Biochemist: What surface of the target does this nanobody cover?

Structural biologist: A patch of archaeal ribose 5-phosphate isomerase A where a helix runs into an acidic loop, flanked by hydrophobic side chains and several lysines. All the structures and binding outcomes we discuss are computed, and none is measured.

Biochemist: The target sequence is: MDQDLMKRIVSKEALNYIEENIVLGMGSGTTVEIFIEEMWKKGFKKLEIVPSSKKTEELLIKKGFRITELDDKCDIYIDGADAVNRDLQMIKGGGGALTREKILAYNSKKRIIIVDETKMRKNFQGLFLPIEILIFSYRATIKRIEDIGLKGKIRGGEKTFITDNGNYIFDLFIDERYPIEDMVMKIKMIPGVIETGFFKDLADLILVGKSDGNVEKISKIS

The starting nanobody is: QVQLQESGGGLVQTGGSLRLSCKASGRTSSISRMAWSRQAPGKQREFVASILFEIDYIYYSGSVKGRFTVSRDNAKETVYLQMNDLKPEDSAVYYCAAGEKGRVVISLDDYDYWGRGTQVTVSS

Folding the sequences together gives this model.
Amino acid sequence: MDQDLMKRIVSKEALNYIEENIVLGMGSGTTVEIFIEEMWKKGFKKLEIVPSSKKTEELLIKKGFRITELDDKCDIYIDGADAVNRDLQMIKGGGGALTREKILAYNSKKRIIIVDETKMRKNFQGLFLPIEILIFSYRATIKRIEDIGLKGKIRGGEKTFITDNGNYIFDLFIDERYPIEDMVMKIKMIPGVIETGFFKDLADLILVGKSDGNVEKISKIS
Amino acid sequence: QVQLQESGGGLVQTGGSLRLSCKASGRTSSISRMAWSRQAPGKQREFVASILFEIDYIYYSGSVKGRFTVSRDNAKETVYLQMNDLKPEDSAVYYCAAGEKGRVVISLDDYDYWGRGTQVTVSS
Repeated sequence: MDQDLMKRIVSKEALNYIEENIVLGMGSGTTVEIFIEEMWKKGFKKLEIVPSSKKTEELLIKKGFRITELDDKCDIYIDGADAVNRDLQMIKGGGGALTREKILAYNSKKRIIIVDETKMRKNFQGLFLPIEILIFSYRATIKRIEDIGLKGKIRGGEKTFITDNGNYIFDLFIDERYPIEDMVMKIKMIPGVIETGFFKDLADLILVGKSDGNVEKISKIS
Repeated sequence: QVQLQESGGGLVQTGGSLRLSCKASGRTSSISRMAWSRQAPGKQREFVASILFEIDYIYYSGSVKGRFTVSRDNAKETVYLQMNDLKPEDSAVYYCAAGEKGRVVISLDDYDYWGRGTQVTVSS
């Protein structure tokens, strides 16, 4: 209840950063779904929206928004995150959309991240880093990832999770004794790894919905 | 209250350039964005460009993109519209508008404050 209120507060604030007639990249997750509802309630009708997932696409179509493919850049990208810090770094991919989210974030002129305060972290210790991997010989790819010295698990329970791209997610435990940037660089070089959920230099503004009803703003200028 | 005053309009030949200014006064700390619009006789008011202050992002209409640029003063009290490669269809009264912090803008009707306009006439 309190978290849903915080998500709505930050989603309403984010409306101040979009305009009609733009190309809008749209992330995934529950905060983004609330943002889509708020856009719909406010009467936005002339957006060209590039969704980051099939789930986001279906919701946008149901609400009557226009979907497009990205030819060059989004004007604005709106997304949530699983964790953020004050250096504008993020962990994303809890919903499995990280690769498309990173493609859109990379190809956007301004990226605005909307989170509630429970997502604020000093560091990412104890979280899992999602890693999207090709299914072909995936066990070998996992072993090369684990050669770094950290453990993880393939995502899914009774049935292995498959991304919208047809790939698996390997969730690697984050231990900050191993610098995350160095780990990510090594992981990205392994054949079969498509992308990781570590987002650096891919946020221009983070809006944080707080339990007191305020929105905190974090940017490189702040 | 915020007051907006446009200046810099005039007569210019096709292909020429003109620079418009919009000076804001009053409670200027309460505004989060400013926009330019234009209206030619017998036409509807048309969005030209806007600047969202907090993220320093400028939106342009398709009809002016690549020819017009928006900038602002270091004091953040004045916004400029540099108009290059002017065409007869750019002839209009140009209006400056401002939106208050927390105001969601969907259309030009959502801007809270408007200037009186400045005439731009582009001759053949």

With residues numbered sequentially along each chain, not by an antibody scheme, how do the two meet?

Structural biologist: The binder's R33, in CDR1, forms a salt bridge with target E19. CDR2 lies across target Y17, I22, I76 and K110, while CDR3 reaches target L15 and F44. Each candidate is made from, and compared with, the best design so far, which I call the template.

Biochemist: What does G to A at position 99 do?

Structural biologist: Predicted binding is stronger, and this candidate becomes the template. Neither residue at this CDR3 position keeps a steady contact with the target, so contacts don't explain the gain. Alanine may restrict the loop's flexibility.

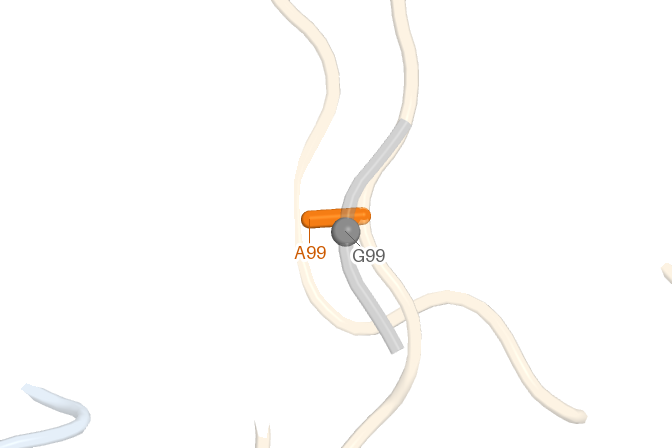
G to A at position 99, with the old side chain gray and the new one orange; target residues, blue in close-ups, are too distant to appear here. In every panel, a dashed line is a polar contact in that particular model; the description keeps to bonds found in a majority of the models.

Biochemist: And L to F at position 52?

Structural biologist: The modelled interaction gets much weaker. L52, in CDR2, rests against target Y17, and with phenylalanine the binder cannot be placed reliably. The ring may be too bulky for that space. Leucine stays.

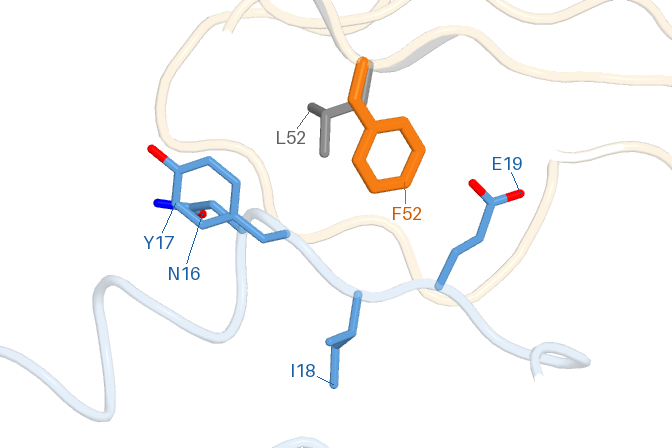
L to F at position 52, with target N16, Y17, I18 and E19.

Biochemist: How about V to Y at position 104?

Structural biologist: That is predicted to impair binding severely. V104, in CDR3, nestles against target L15, K42 and F44, a largely nonpolar spot that suits a compact side chain. The tyrosine candidate has no dependable bound structure, so crowding is only a guess. The template keeps valine.

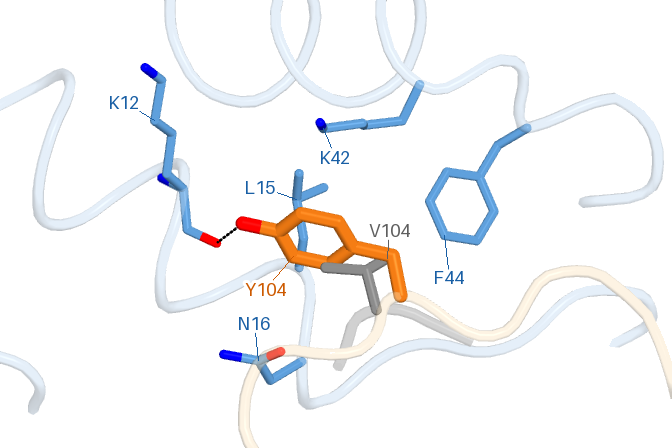
V to Y at position 104, with target L15, K42 and F44 among its neighbours.

Biochemist: What happens with G to R at position 102?

Structural biologist: Predicted binding is far weaker, so glycine remains. This CDR3 residue only grazes target N16, and arginine leaves the binder's placement uncertain. The loop may need glycine's small size or backbone freedom.

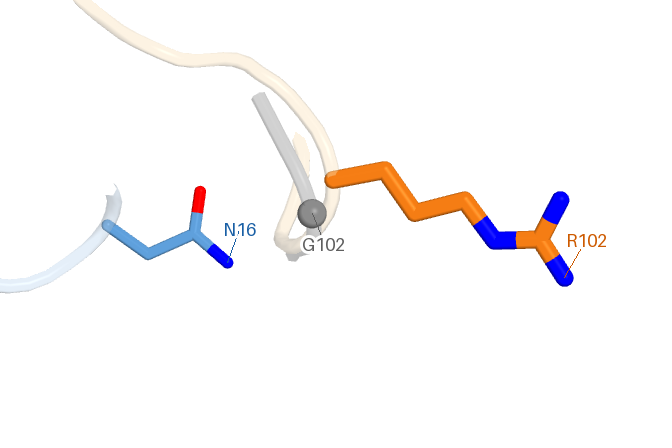
G to R at position 102, beside target N16.

Biochemist: What about Y to V at position 59?

Structural biologist: The modelled interaction gets stronger, and V59 joins A99 in the template. In CDR2, Y59 hydrogen-bonds to the backbone of target Y17 and lies against target E19 and I22. Valine keeps only the I22 contact, but the binder's I106 gains a backbone-to-backbone hydrogen bond with target E20. Removing the large ring may let the binder settle more comfortably.

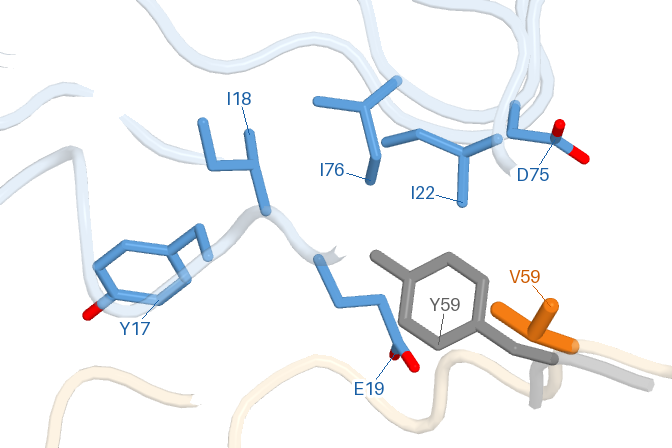
Y to V at position 59, with target residues including Y17, E19 and I22.

Biochemist: And R to S at position 33?

Structural biologist: Predicted binding is much weaker. Besides pairing with target E19, R33 hydrogen-bonds to the backbone of target N16 and I18. No trustworthy complex emerges with serine, which is uncharged and probably too short to span those partners. Arginine is retained.

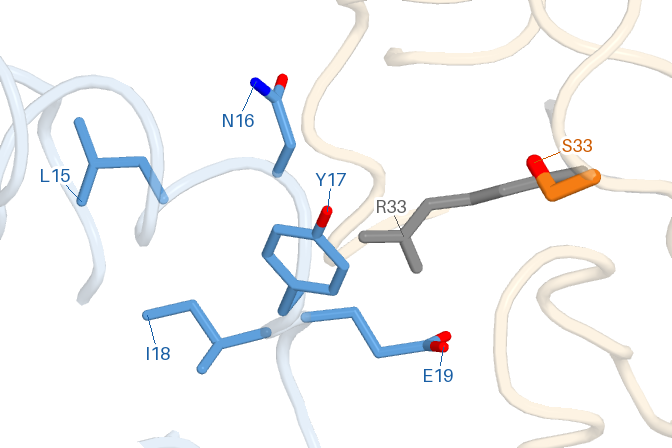
R to S at position 33, laid onto the earlier design's pose, with target L15 through E19.

Biochemist: How does V to P at position 104 fare?

Structural biologist: The modelled interaction gets far weaker, and valine stays. Proline still meets target L15 and K42 but loses F44, and the backbone bond between binder I106 and target E20 disappears. Proline's constrained backbone may reshape the loop. Taken with the tyrosine result, this suggests that the site needs a close fit.

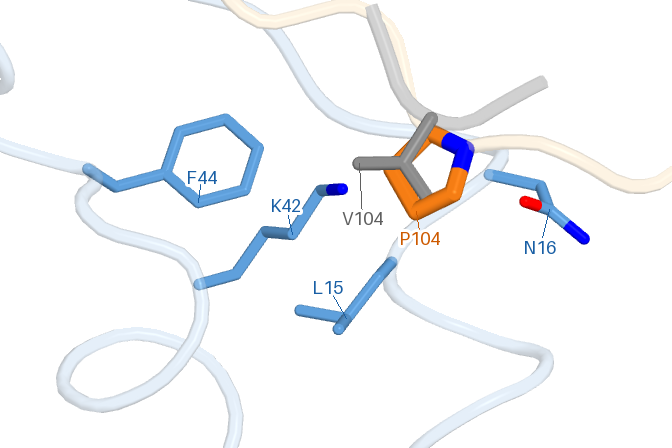
V to P at position 104, with target L15, N16, K42 and F44.

Biochemist: What comes of I to Y at position 106?

Structural biologist: It is predicted to impair binding, so it is not carried forward. I106, in CDR3, lies against target E20, K42, G43 and F44. Tyrosine keeps E20 and F44, trades K42 and G43 for E19, and hydrogen-bonds to the backbone of target K45 and K46. Binder V59 also reaches target E19. However, binder R33 loses its bond to target I18, and binder Y57 loses its bond to target D75 and its contact with target K109. The local gains seem to cost more elsewhere.

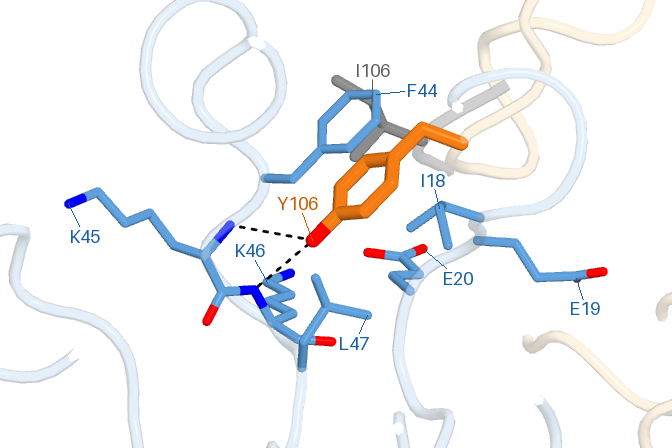
I to Y at position 106, with target residues including E19, E20, F44, K45 and K46.

Biochemist: And I to V at position 106?

Structural biologist: Predicted binding is about the same, and the template keeps isoleucine. Valine holds on to target K42 and F44 but gives up G43 and E20, backbone bond included, while binder V59 picks up target E19. That suggests the E20 bond is not essential in itself.

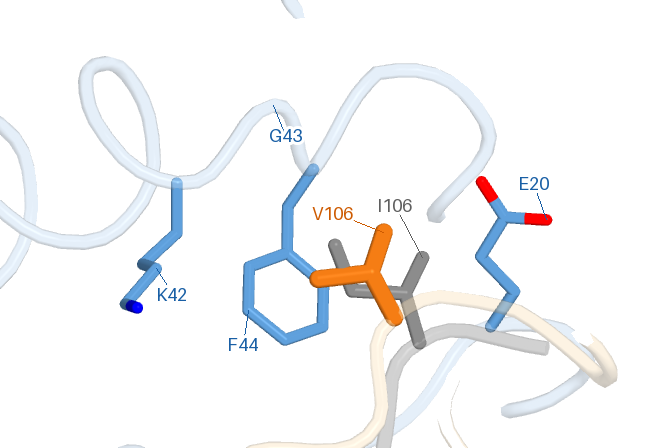
I to V at position 106, with target E20, K42, G43 and F44.

Biochemist: What does L to I at position 52 do?

Structural biologist: The modelled interaction gets weaker, so leucine remains. Isoleucine still touches target Y17, but binder I55 no longer nestles against target K110, and binder I106 loses its backbone bond to target E20. Branching closer to the backbone may shift the binder. As with phenylalanine, being hydrophobic does not appear to be enough.

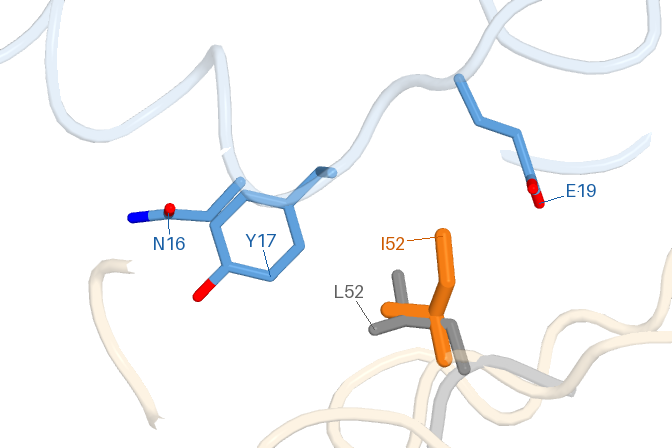
L to I at position 52, with target N16, Y17 and E19.

Biochemist: How about G to E at position 102?

Structural biologist: This replacement is predicted to impair binding greatly, and it is dropped. Where glycine just brushes target N16, glutamate yields no reliable arrangement of the complex. Since both charges fare badly here, I suspect size or backbone geometry more than electrostatics.

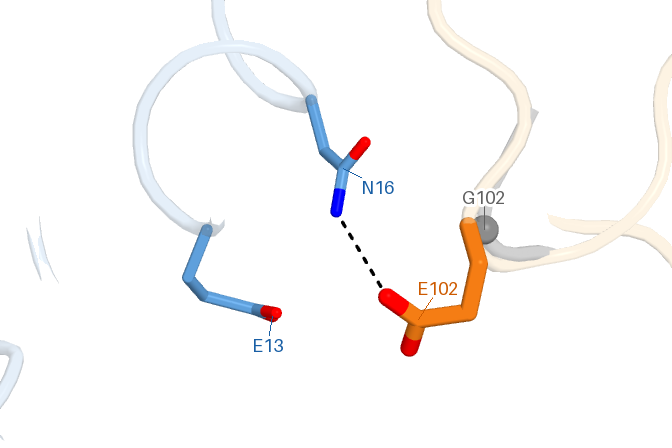
G to E at position 102, with target E13 and N16.

Biochemist: And Y to L at position 57?

Structural biologist: It is predicted to improve binding, and L57 enters the template. This CDR2 position loses its hydrogen bond to target D75 but still sits against target D75, I76, K109 and K110. The backbone of binder I58 gains a hydrogen bond to target K109, and binder K65 no longer lies near that like charge. Leucine plausibly suits I76 and the nonpolar stems of the lysines, though the contributions of these changes cannot be separated.

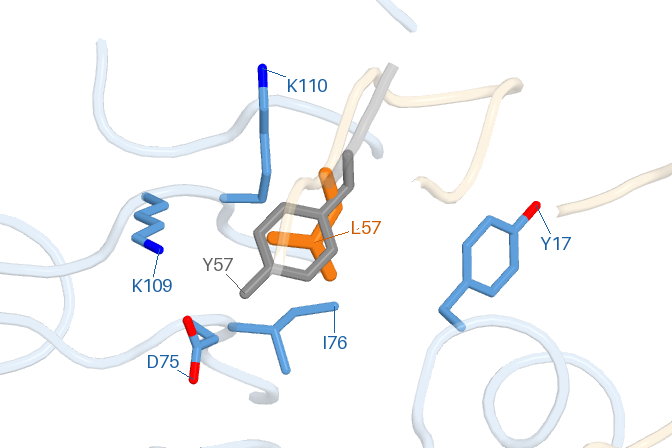
Y to L at position 57, with target Y17, D75, I76, K109 and K110.

Biochemist: What happens with V to T at position 59?

Structural biologist: The modelled interaction is essentially unchanged, so valine stays. In this template V59 touches target I22 and D75, whereas threonine touches only I22. Their shapes are similar, so compactness may matter more here than polarity.

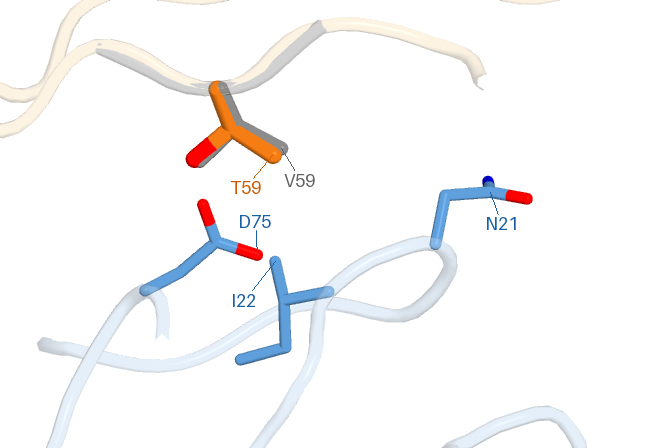
V to T at position 59, with target N21, I22 and D75.

Biochemist: What about D to N at position 56?

Structural biologist: Predicted binding hardly moves, and the template keeps aspartate. Either side chain at this CDR2 position only skims target K110, so the negative charge appears to contribute little.

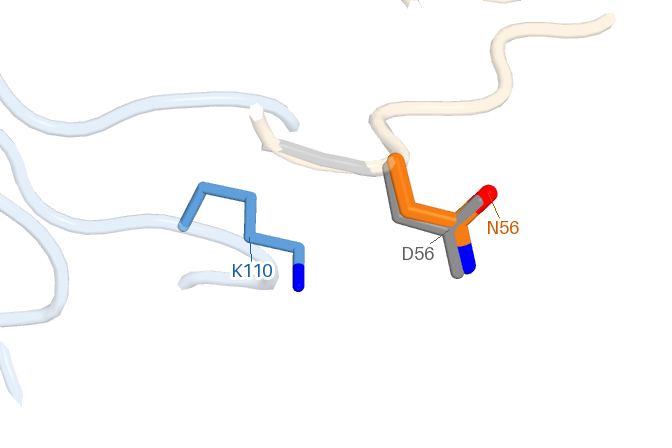
D to N at position 56, beside target K110.

Biochemist: Which design comes out best overall?

Structural biologist: The one combining G to A at position 99, Y to V at position 59 and Y to L at position 57. Its predicted binding is much stronger than the starting nanobody's, and its interface is modelled with confidence.

Its sequence is: QVQLQESGGGLVQTGGSLRLSCKASGRTSSISRMAWSRQAPGKQREFVASILFEIDLIVYSGSVKGRFTVSRDNAKETVYLQMNDLKPEDSAVYYCAAAEKGRVVISLDDYDYWGRGTQVTVSS

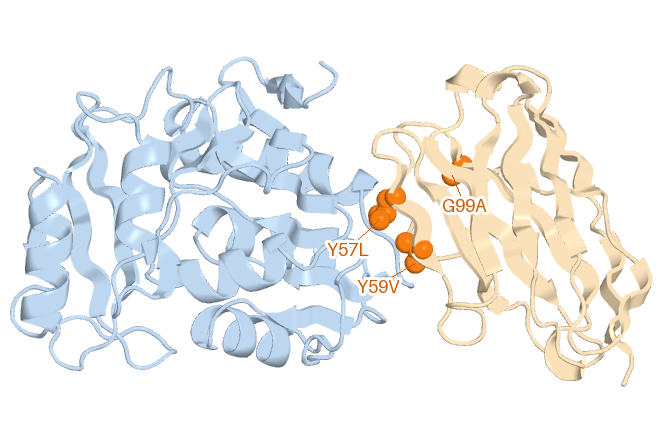
The whole final complex, with the target pale blue, the binder pale orange and the side chains that differ from the start as orange spheres.

Biochemist: So what does this target want from a binder?

Structural biologist: The predictions favor a polar anchor surrounded by closely fitting aliphatic side chains. The anchor is binder R33, which engages target E19 and the nearby backbone. On the binder, leucine suits position 52, against target Y17, and position 57, against target I76, K109 and K110. Valine or threonine suits position 59, over target I22. Valine at 104 and isoleucine or valine at 106 cover target K42 and F44. Away from the interface, alanine is favored over glycine at 99.

Binder S50, E54 and I55 add polar contacts with target E19, K217 and K110, respectively, though no candidate tests them.

The predictions argue against aromatic rings at binder positions 52, 57, 59, 104 and 106, even where they bring hydrogen bonds. They also disfavor isoleucine at 52, proline at 104, serine at 33 and a long, charged side chain in place of G102.